Designing a minibinder for an Actinomycetes protein

How does a binder grip a surface where greasy and polar groups sit side by side? This site, on an unannotated protein from an Actinomycetes bacterium, sets an isoleucine and a proline among threonines and acidic side chains. A partner has to cover the hydrocarbon while compensating the polar groups for any water it displaces.

The target, which may be one domain of the protein: MSRVVALDHGSARCGVASSDPSGTIVTPLEAIAKPDTPAGMEAIKDVVQEREAALVIVGLPLGMDGGTTEQTNRVQHFAAQLRKLLSPVEVEVFDERLTTKAAQEIGGNSSEDSRAAAVLLERWLAVSEEQ

The starting binder, a helical protein of 86 residues: MSRRERRRRIRRLRRRVRRYLRKMEVIFELLQEYRDDPGLREWYKDTARRQFRALENLMARSPYLDEEVRRRYRRIKRLYEEIMNQ

This is the structural model for those sequences.
Amino acid sequence: MSRVVALDHGSARCGVASSDPSGTIVTPLEAIAKPDTPAGMEAIKDVVQEREAALVIVGLPLGMDGGTTEQTNRVQHFAAQLRKLLSPVEVEVFDERLTTKAAQEIGGNSSEDSRAAAVLLERWLAVSEEQ
Amino acid sequence: MSRRERRRRIRRLRRRVRRYLRKMEVIFELLQEYRDDPGLREWYKDTARRQFRALENLMARSPYLDEEVRRRYRRIKRLYEEIMNQ
Repeated sequence: MSRVVALDHGSARCGVASSDPSGTIVTPLEAIAKPDTPAGMEAIKDVVQEREAALVIVGLPLGMDGGTTEQTNRVQHFAAQLRKLLSPVEVEVFDERLTTKAAQEIGGNSSEDSRAAAVLLERWLAVSEEQ
Repeated sequence: MSRRERRRRIRRLRRRVRRYLRKMEVIFELLQEYRDDPGLREWYKDTARRQFRALENLMARSPYLDEEVRRRYRRIKRLYEEIMNQ
């Protein structure tokens, strides 16, 4: 089973989660500070390498009507940077419109950010299992 | 609904039930492995609650499960209740 890493991008923190070796259950990992900086990007690369992930998914925050927002564009740019950095590991964006983030605290803690990434990955796995 | 369509639906439900049974088994293994990590223990317990609720809903909708599957479910239900009702 190949591992999948999920990222929940924010400007201050990036939540991180990984599937277990069997690809069945998802585990939240330590969040990464300031993911858009060179140090943050390198930290993400280190996680992907340590987990030996074959795929990275990034939550894509669309507007409630499905339209793009400034946050959407920032995340798409982030994903494009990751594709260059992590090649040949694939990077996929995944629509998170039905993901509930309203309870996340402003400036939150690492465990809450990474729990959001874990929920995203669980949803992605559920969609994949339907096929 | 034709008889063939009903059979295909039953097979799909059986596969889903088996997937959730396997997920519960993995979660219990992870709870034991990470018993000394309160954060991950809490996370895996929350995962177990979500997955077991889904499993219960599937069991209620799946009238033609074989005895092997029912036996696994009973075992998993006992373990779940033991772990969650400390």

All structures and changes in binding here come from computation, not experiment.

In the starting model, Val26, Ile27 and Leu30 of the binder's first helix gather around Ile25 in a target loop, while the second helix lies against the adjoining target strand. Each design mutates the template, meaning the best binder so far.

What does Asn85→Ala do, at a loop position near the binder's end that has no lasting contact with the target?

Prediction: The modelled interaction stays about the same, and the template is kept. Alanine does not engage the target either.

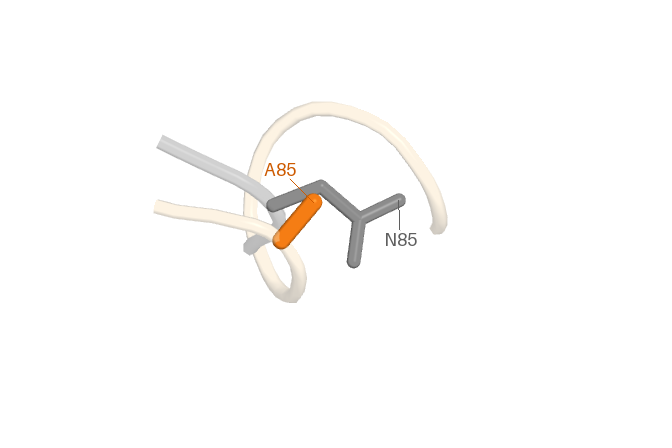
Asn85→Ala, with the old side chain gray and the new one orange; target residues, blue in these close-ups, are too distant to appear here. Throughout, dashed lines are the polar contacts of just the one model drawn; the text follows the consensus of the predictions, so the two can differ.

In the binder's second helix, Tyr44 rests on target Ile25 and hydrogen-bonds to target Thr27, while Asn57 has no steady partner on the target. What follows from Tyr44→His/Asn57→Asp?

Prediction: The modelled interaction gets much stronger, and this becomes the template. His44 gives up target Ile25 but keeps the hydrogen bond and nestles against Thr27; Asp57 stays uninvolved. Binder Val26, Tyr34 and Thr47 gain contacts with target Asp20, Thr27 and Ile25, respectively. The smaller ring may let the helices settle closer, though neither mutation is tested alone.

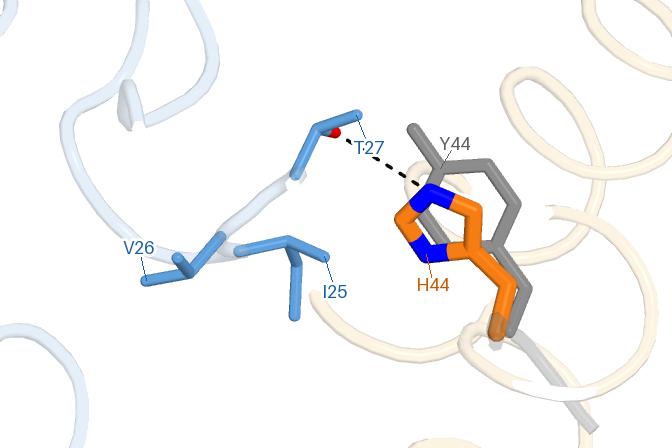
Tyr44→His beside target Ile25, Val26 and Thr27.

Lys23, in the binder's first helix, touches target Thr24 and Ile25 and forms a salt bridge with Glu129. Trp43, in its second helix, hydrogen-bonds to the backbone of target Val26 and lies against Pro28, Arg115, Ala118 and Glu122. How does Lys23→Tyr/Trp43→Arg fare?

Prediction: The modelled interaction is far weaker, and the binder cannot be placed reliably. Losing the lysine's charge could be responsible, as could replacing a broad aromatic ring with a positive group near target Arg115.

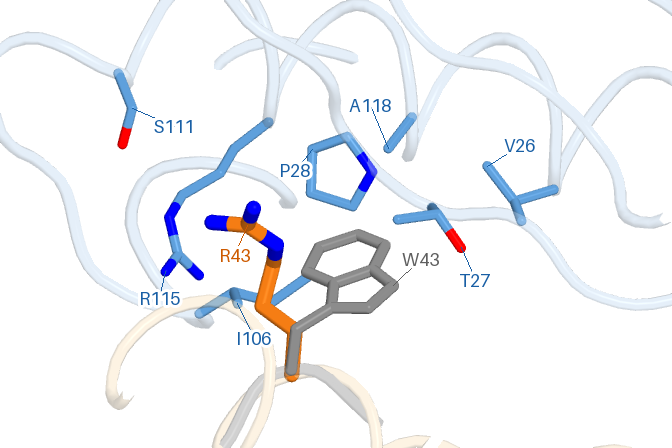
Trp43→Arg, overlaid on the template's pose, with target residues including Val26, Pro28, Arg115 and Ala118.

What about Lys23→Gln/His44→Leu, which changes the binder's salt-bridge partner for target Glu129 and its hydrogen-bond partner for target Thr27?

Prediction: Again the modelled interaction weakens greatly, with no trustworthy arrangement of the complex. Glutamine is uncharged and leucine's side chain cannot hydrogen-bond, so either loss could matter.

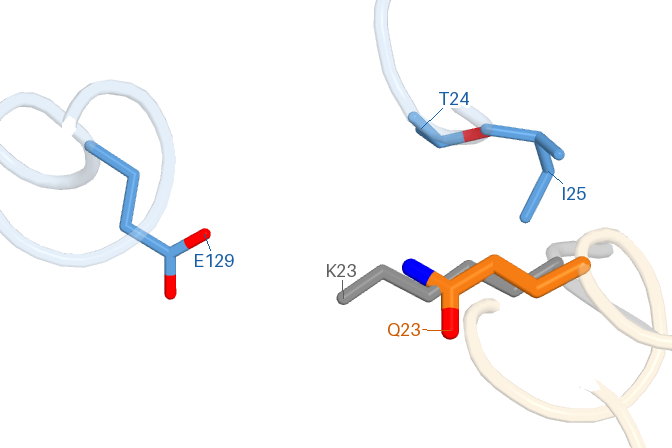
Lys23→Gln with target Thr24, Ile25 and Glu129.

Neither Lys45 nor Gln51, both in the binder's second helix, touches the target consistently. Does Lys45→Leu/Gln51→His make a difference?

Prediction: The modelled interaction gets stronger, and both mutations join the template. His51 only grazes target Ile25 and Leu45 has no steady contact, so the contacts do little to explain the gain.

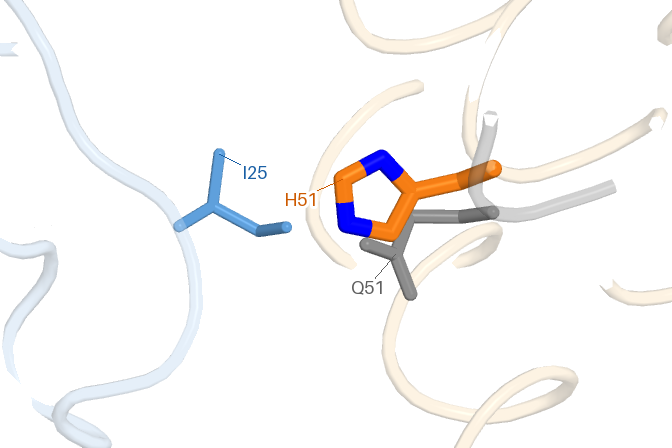
Gln51→His near target Ile25.

Arg19, in the binder's first helix, leans against target Glu129. What happens with Arg19→Met?

Prediction: There is little change in the modelled interaction, and the template keeps arginine. Methionine also leans on target Glu129, suggesting that a charge is dispensable here. Elsewhere, binder Lys23 gains a hydrogen bond to target Thr24, and binder Thr47 leaves target Ile25.

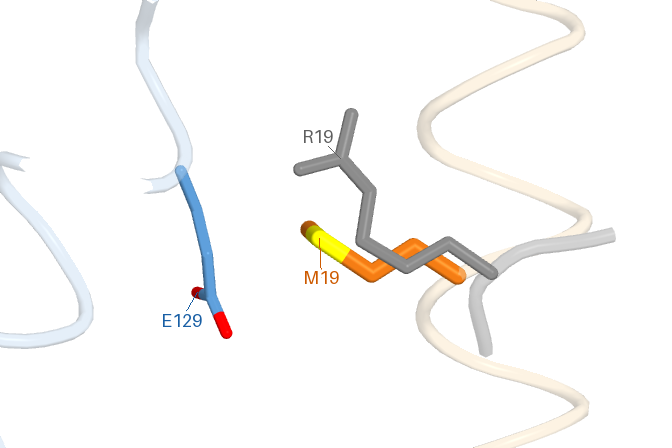
Arg19→Met beside target Glu129.

Binder Lys23 touches target Ile25 and pairs with Glu129, while Leu40, in the binder's second helix, sits on target Thr27 and Pro28. What comes of Lys23→Tyr/Leu40→Phe?

Prediction: A much weaker modelled interaction results, and the binder's placement is uncertain. Every design replacing Lys23 has fared badly, which points to its salt bridge, but each also changes another interface residue.

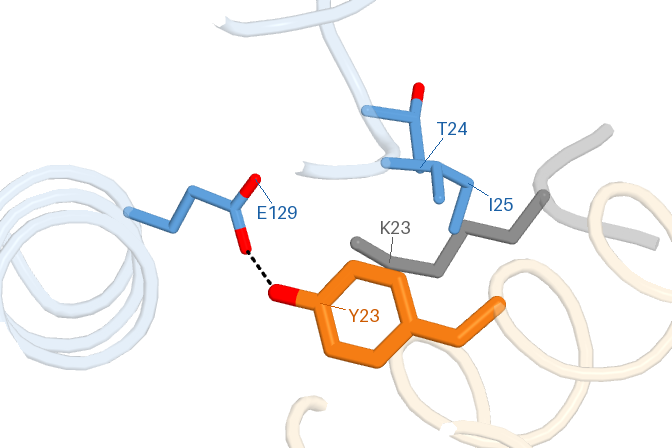
Lys23→Tyr with target Thr24, Ile25 and Glu129.

Ile27, in the binder's first helix, presses against target Ile25. What is the effect of removing one carbon with Ile27→Val?

Prediction: The modelled interaction strengthens, and valine is carried forward. It still meets target Ile25. The shorter side chain may fit more comfortably, although the contacts show no clear cause.

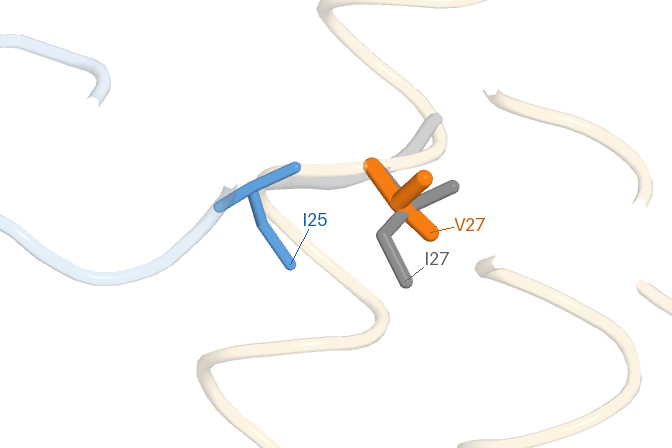
Ile27→Val against target Ile25.

Binder Arg53, in the second helix, and Asp66, in a loop, lack steady target contacts. Does removing their charges with Arg53→Ala/Asp66→Ser matter?

Prediction: The modelled interaction holds level, so neither mutation is kept. The replacements also stay out of the interface.

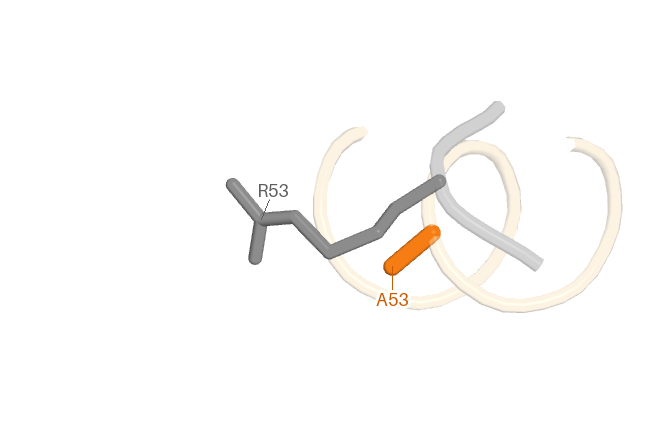
Arg53→Ala, with no target residue near enough to draw.

How does the binder respond to Pro63→Glu, which exchanges a rigid loop residue outside the interface for a flexible acid?

Prediction: The modelled interaction is essentially unchanged. Glutamate finds no lasting partner on the target, and the template stands.

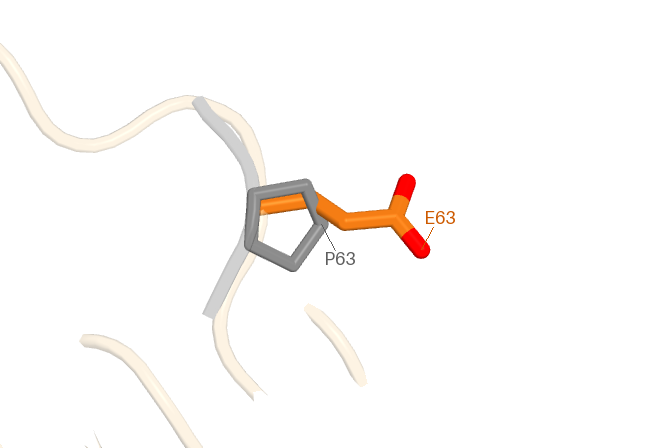
Pro63→Glu, with no target residue in drawing range.

Arg4 lies early in the binder's first helix, without a stable target contact. What does Arg4→Gly bring?

Prediction: No real shift appears in the modelled interaction. Glycine tends to loosen helices, but this one makes no target contact and is probably too peripheral to matter.

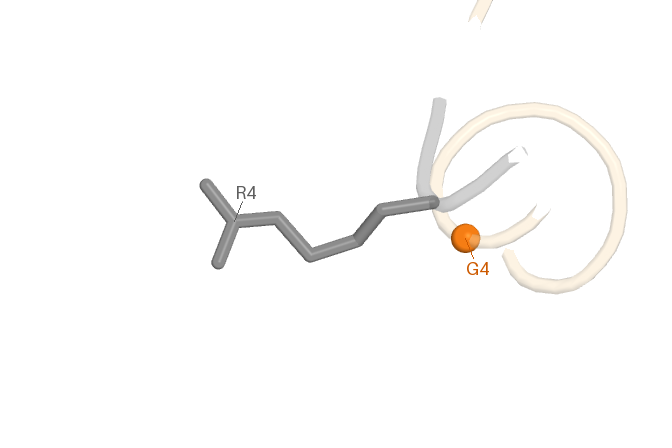
Arg4→Gly, too far from target residues for any to be shown.

What does Asp66→Ser do by itself, in its binder loop off the interface?

Prediction: The modelled interaction remains much as it was. Serine forms no steady target contact, just as when it accompanies Arg53→Ala.

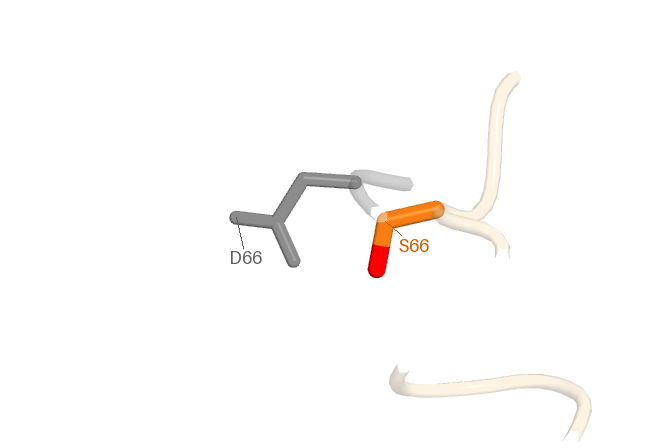
Asp66→Ser, with no target residue close enough to show.

Arg9 and Val69, in the binder's first and third helices, have no regular target partners. Does adding acids with Arg9→Glu/Val69→Asp change anything?

Prediction: The modelled interaction is about as strong as before. Neither acid engages the target, which may be why the site's own negative charge poses no problem.

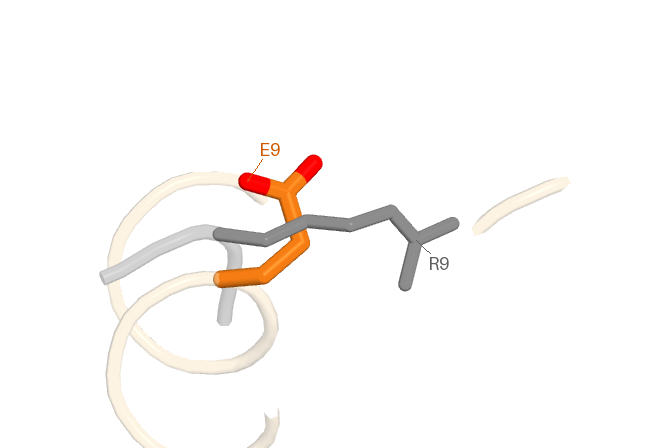
Arg9→Glu, with no target residue nearby to draw.

Binder Arg19 now touches target Glu129 and hydrogen-bonds to its backbone, while binder Leu40 covers target Thr27 and Pro28. How does Arg19→Lys/Leu40→Met turn out?

Prediction: The modelled interaction gets much weaker. Yet Lys19 forms a salt bridge with target Glu129, and Met40 retains leucine's partners, so the contacts do not account for the drop. The earlier tolerance of methionine at binder position 19 casts suspicion on position 40, without proving the case.

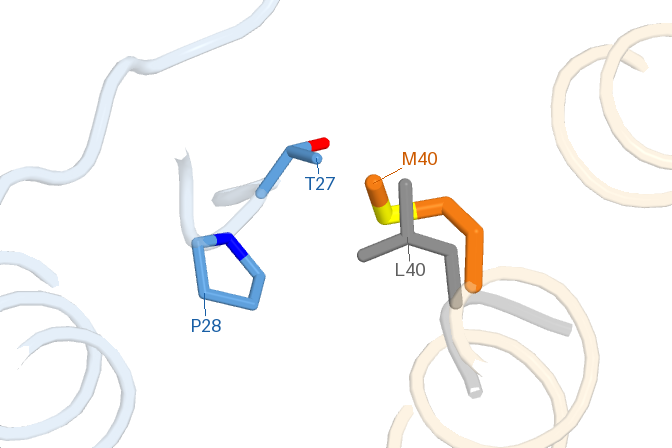
Leu40→Met beside target Thr27 and Pro28.

Suppose the same binder residues, facing target Glu129 and the Thr27 and Pro28 pair, change by Arg19→Pro/Leu40→Tyr. What then?

Prediction: This weakens the modelled interaction sharply. Pro19 loses hold of the target, and Tyr40 keeps target Thr27 but not Pro28. Binder Lys23 loses its hydrogen bond to the backbone of target Thr24, and binder Tyr34 leaves target Thr27. Proline may distort the helix, and tyrosine may be too bulky.

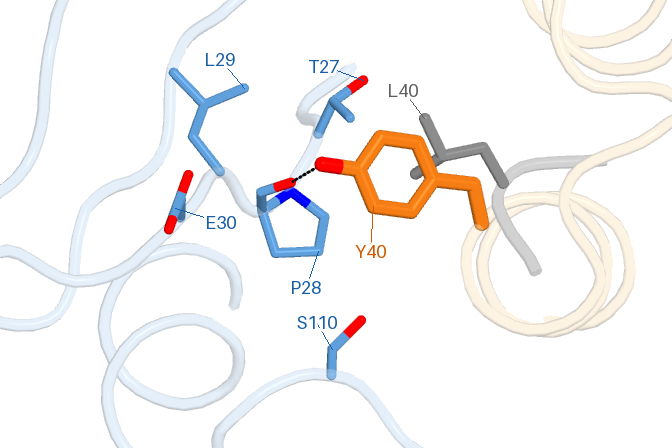
Leu40→Tyr with target Thr27, Pro28, Leu29, Glu30 and Ser110.

What happens when Leu40→Phe alone replaces the binder leucine lying over target Thr27 and Pro28?

Prediction: The modelled interaction becomes far weaker. Phe40 touches target Thr27 but misses Pro28, and binder Val26 and Tyr34 part from target Asp20 and Thr27, respectively. This isolates position 40. Since the methionine and tyrosine designs also do badly, leucine's compact, branched shape probably matters more than greasiness alone.

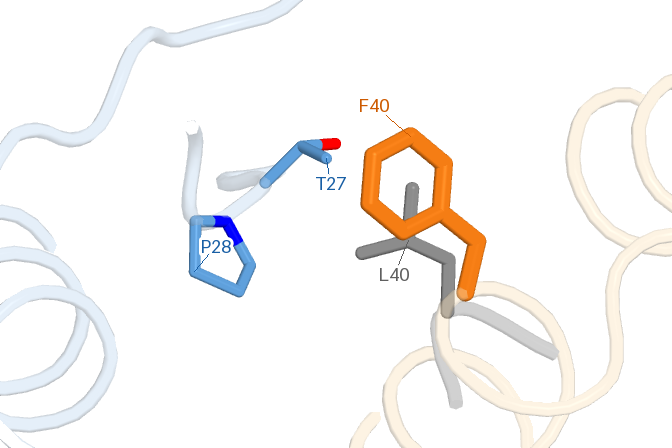
Leu40→Phe beside target Thr27 and Pro28.

Ile76, in the binder's third helix, makes no sustained target contact. What does trimming it with Ile76→Val do?

Prediction: The modelled interaction hardly moves, and isoleucine stays. Valine likewise sits outside the interface.

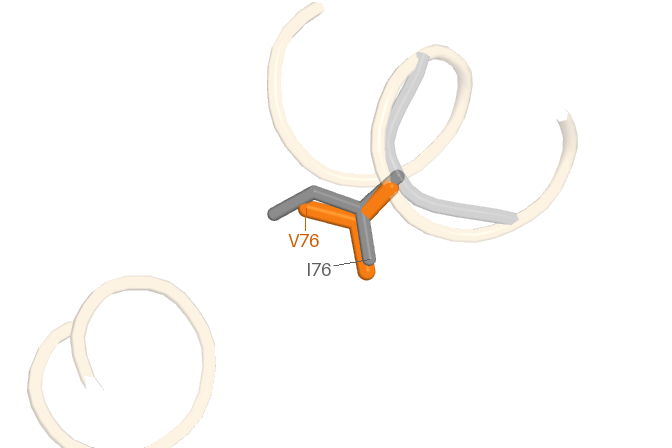
Ile76→Val, with no target residue within drawing distance.

Val26, in the binder's first helix, touches target Asp20 and Ile25, and Arg50, in its second, forms a salt bridge with target Glu122. What is the result of Val26→Leu/Arg50→Glu?

Prediction: The modelled interaction is much weaker. Leu26 touches target Thr24 and Ile25, while Glu50 has no steady partner. Binder Arg19 and Lys23 lose their hydrogen bonds to the target backbone, and binder Val27 leaves target Ile25. Repulsion from target Glu122 and crowding by leucine are both plausible, and cannot be separated here.

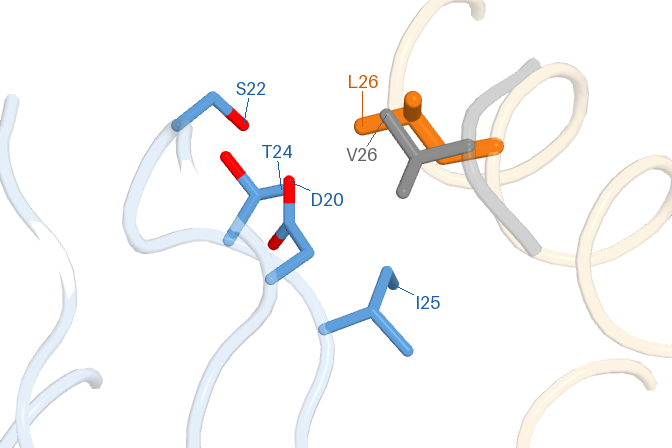
Val26→Leu with target Asp20, Ser22, Thr24 and Ile25.

The best design overall carries Ile27→Val/Tyr44→His/Lys45→Leu/Gln51→His/Asn57→Asp. Its interface is modelled with confidence, and its predicted interaction is far stronger than the starting binder's.

Its sequence: MSRRERRRRIRRLRRRVRRYLRKMEVVFELLQEYRDDPGLREWHLDTARRHFRALEDLMARSPYLDEEVRRRYRRIKRLYEEIMNQ

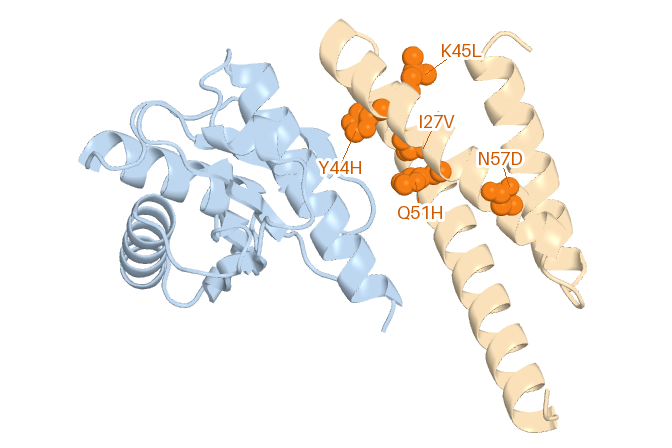
The whole final complex, with the target pale blue, the binder pale orange and side chains that differ from the start as orange spheres.

For this target, the predictions favor modest hydrophobic side chains around target Ile25, supplied by binder Val26, Val27 and Leu30. Along the target strand, they favor binder Leu40 over Thr27 and Pro28, and binder Trp43 hydrogen-bonded to the backbone of target Val26 while covering Pro28, Arg115 and Ala118. A small hydrogen-bonding ring at binder position 44 appears to suit target Thr27, with binder Tyr34 alongside.

Around this core, they favor the positive charges of binder Lys23 and Arg50 opposite target Glu129 and Glu122, although the evidence for these, as for positions 43 and 44, comes from paired mutations. Binder position 19 accepts either arginine or methionine. The predictions argue against aromatic rings at position 40, probably methionine there too, and changes that remove the salt bridges or the tryptophan. Most mutations away from the interface leave predicted binding where it is.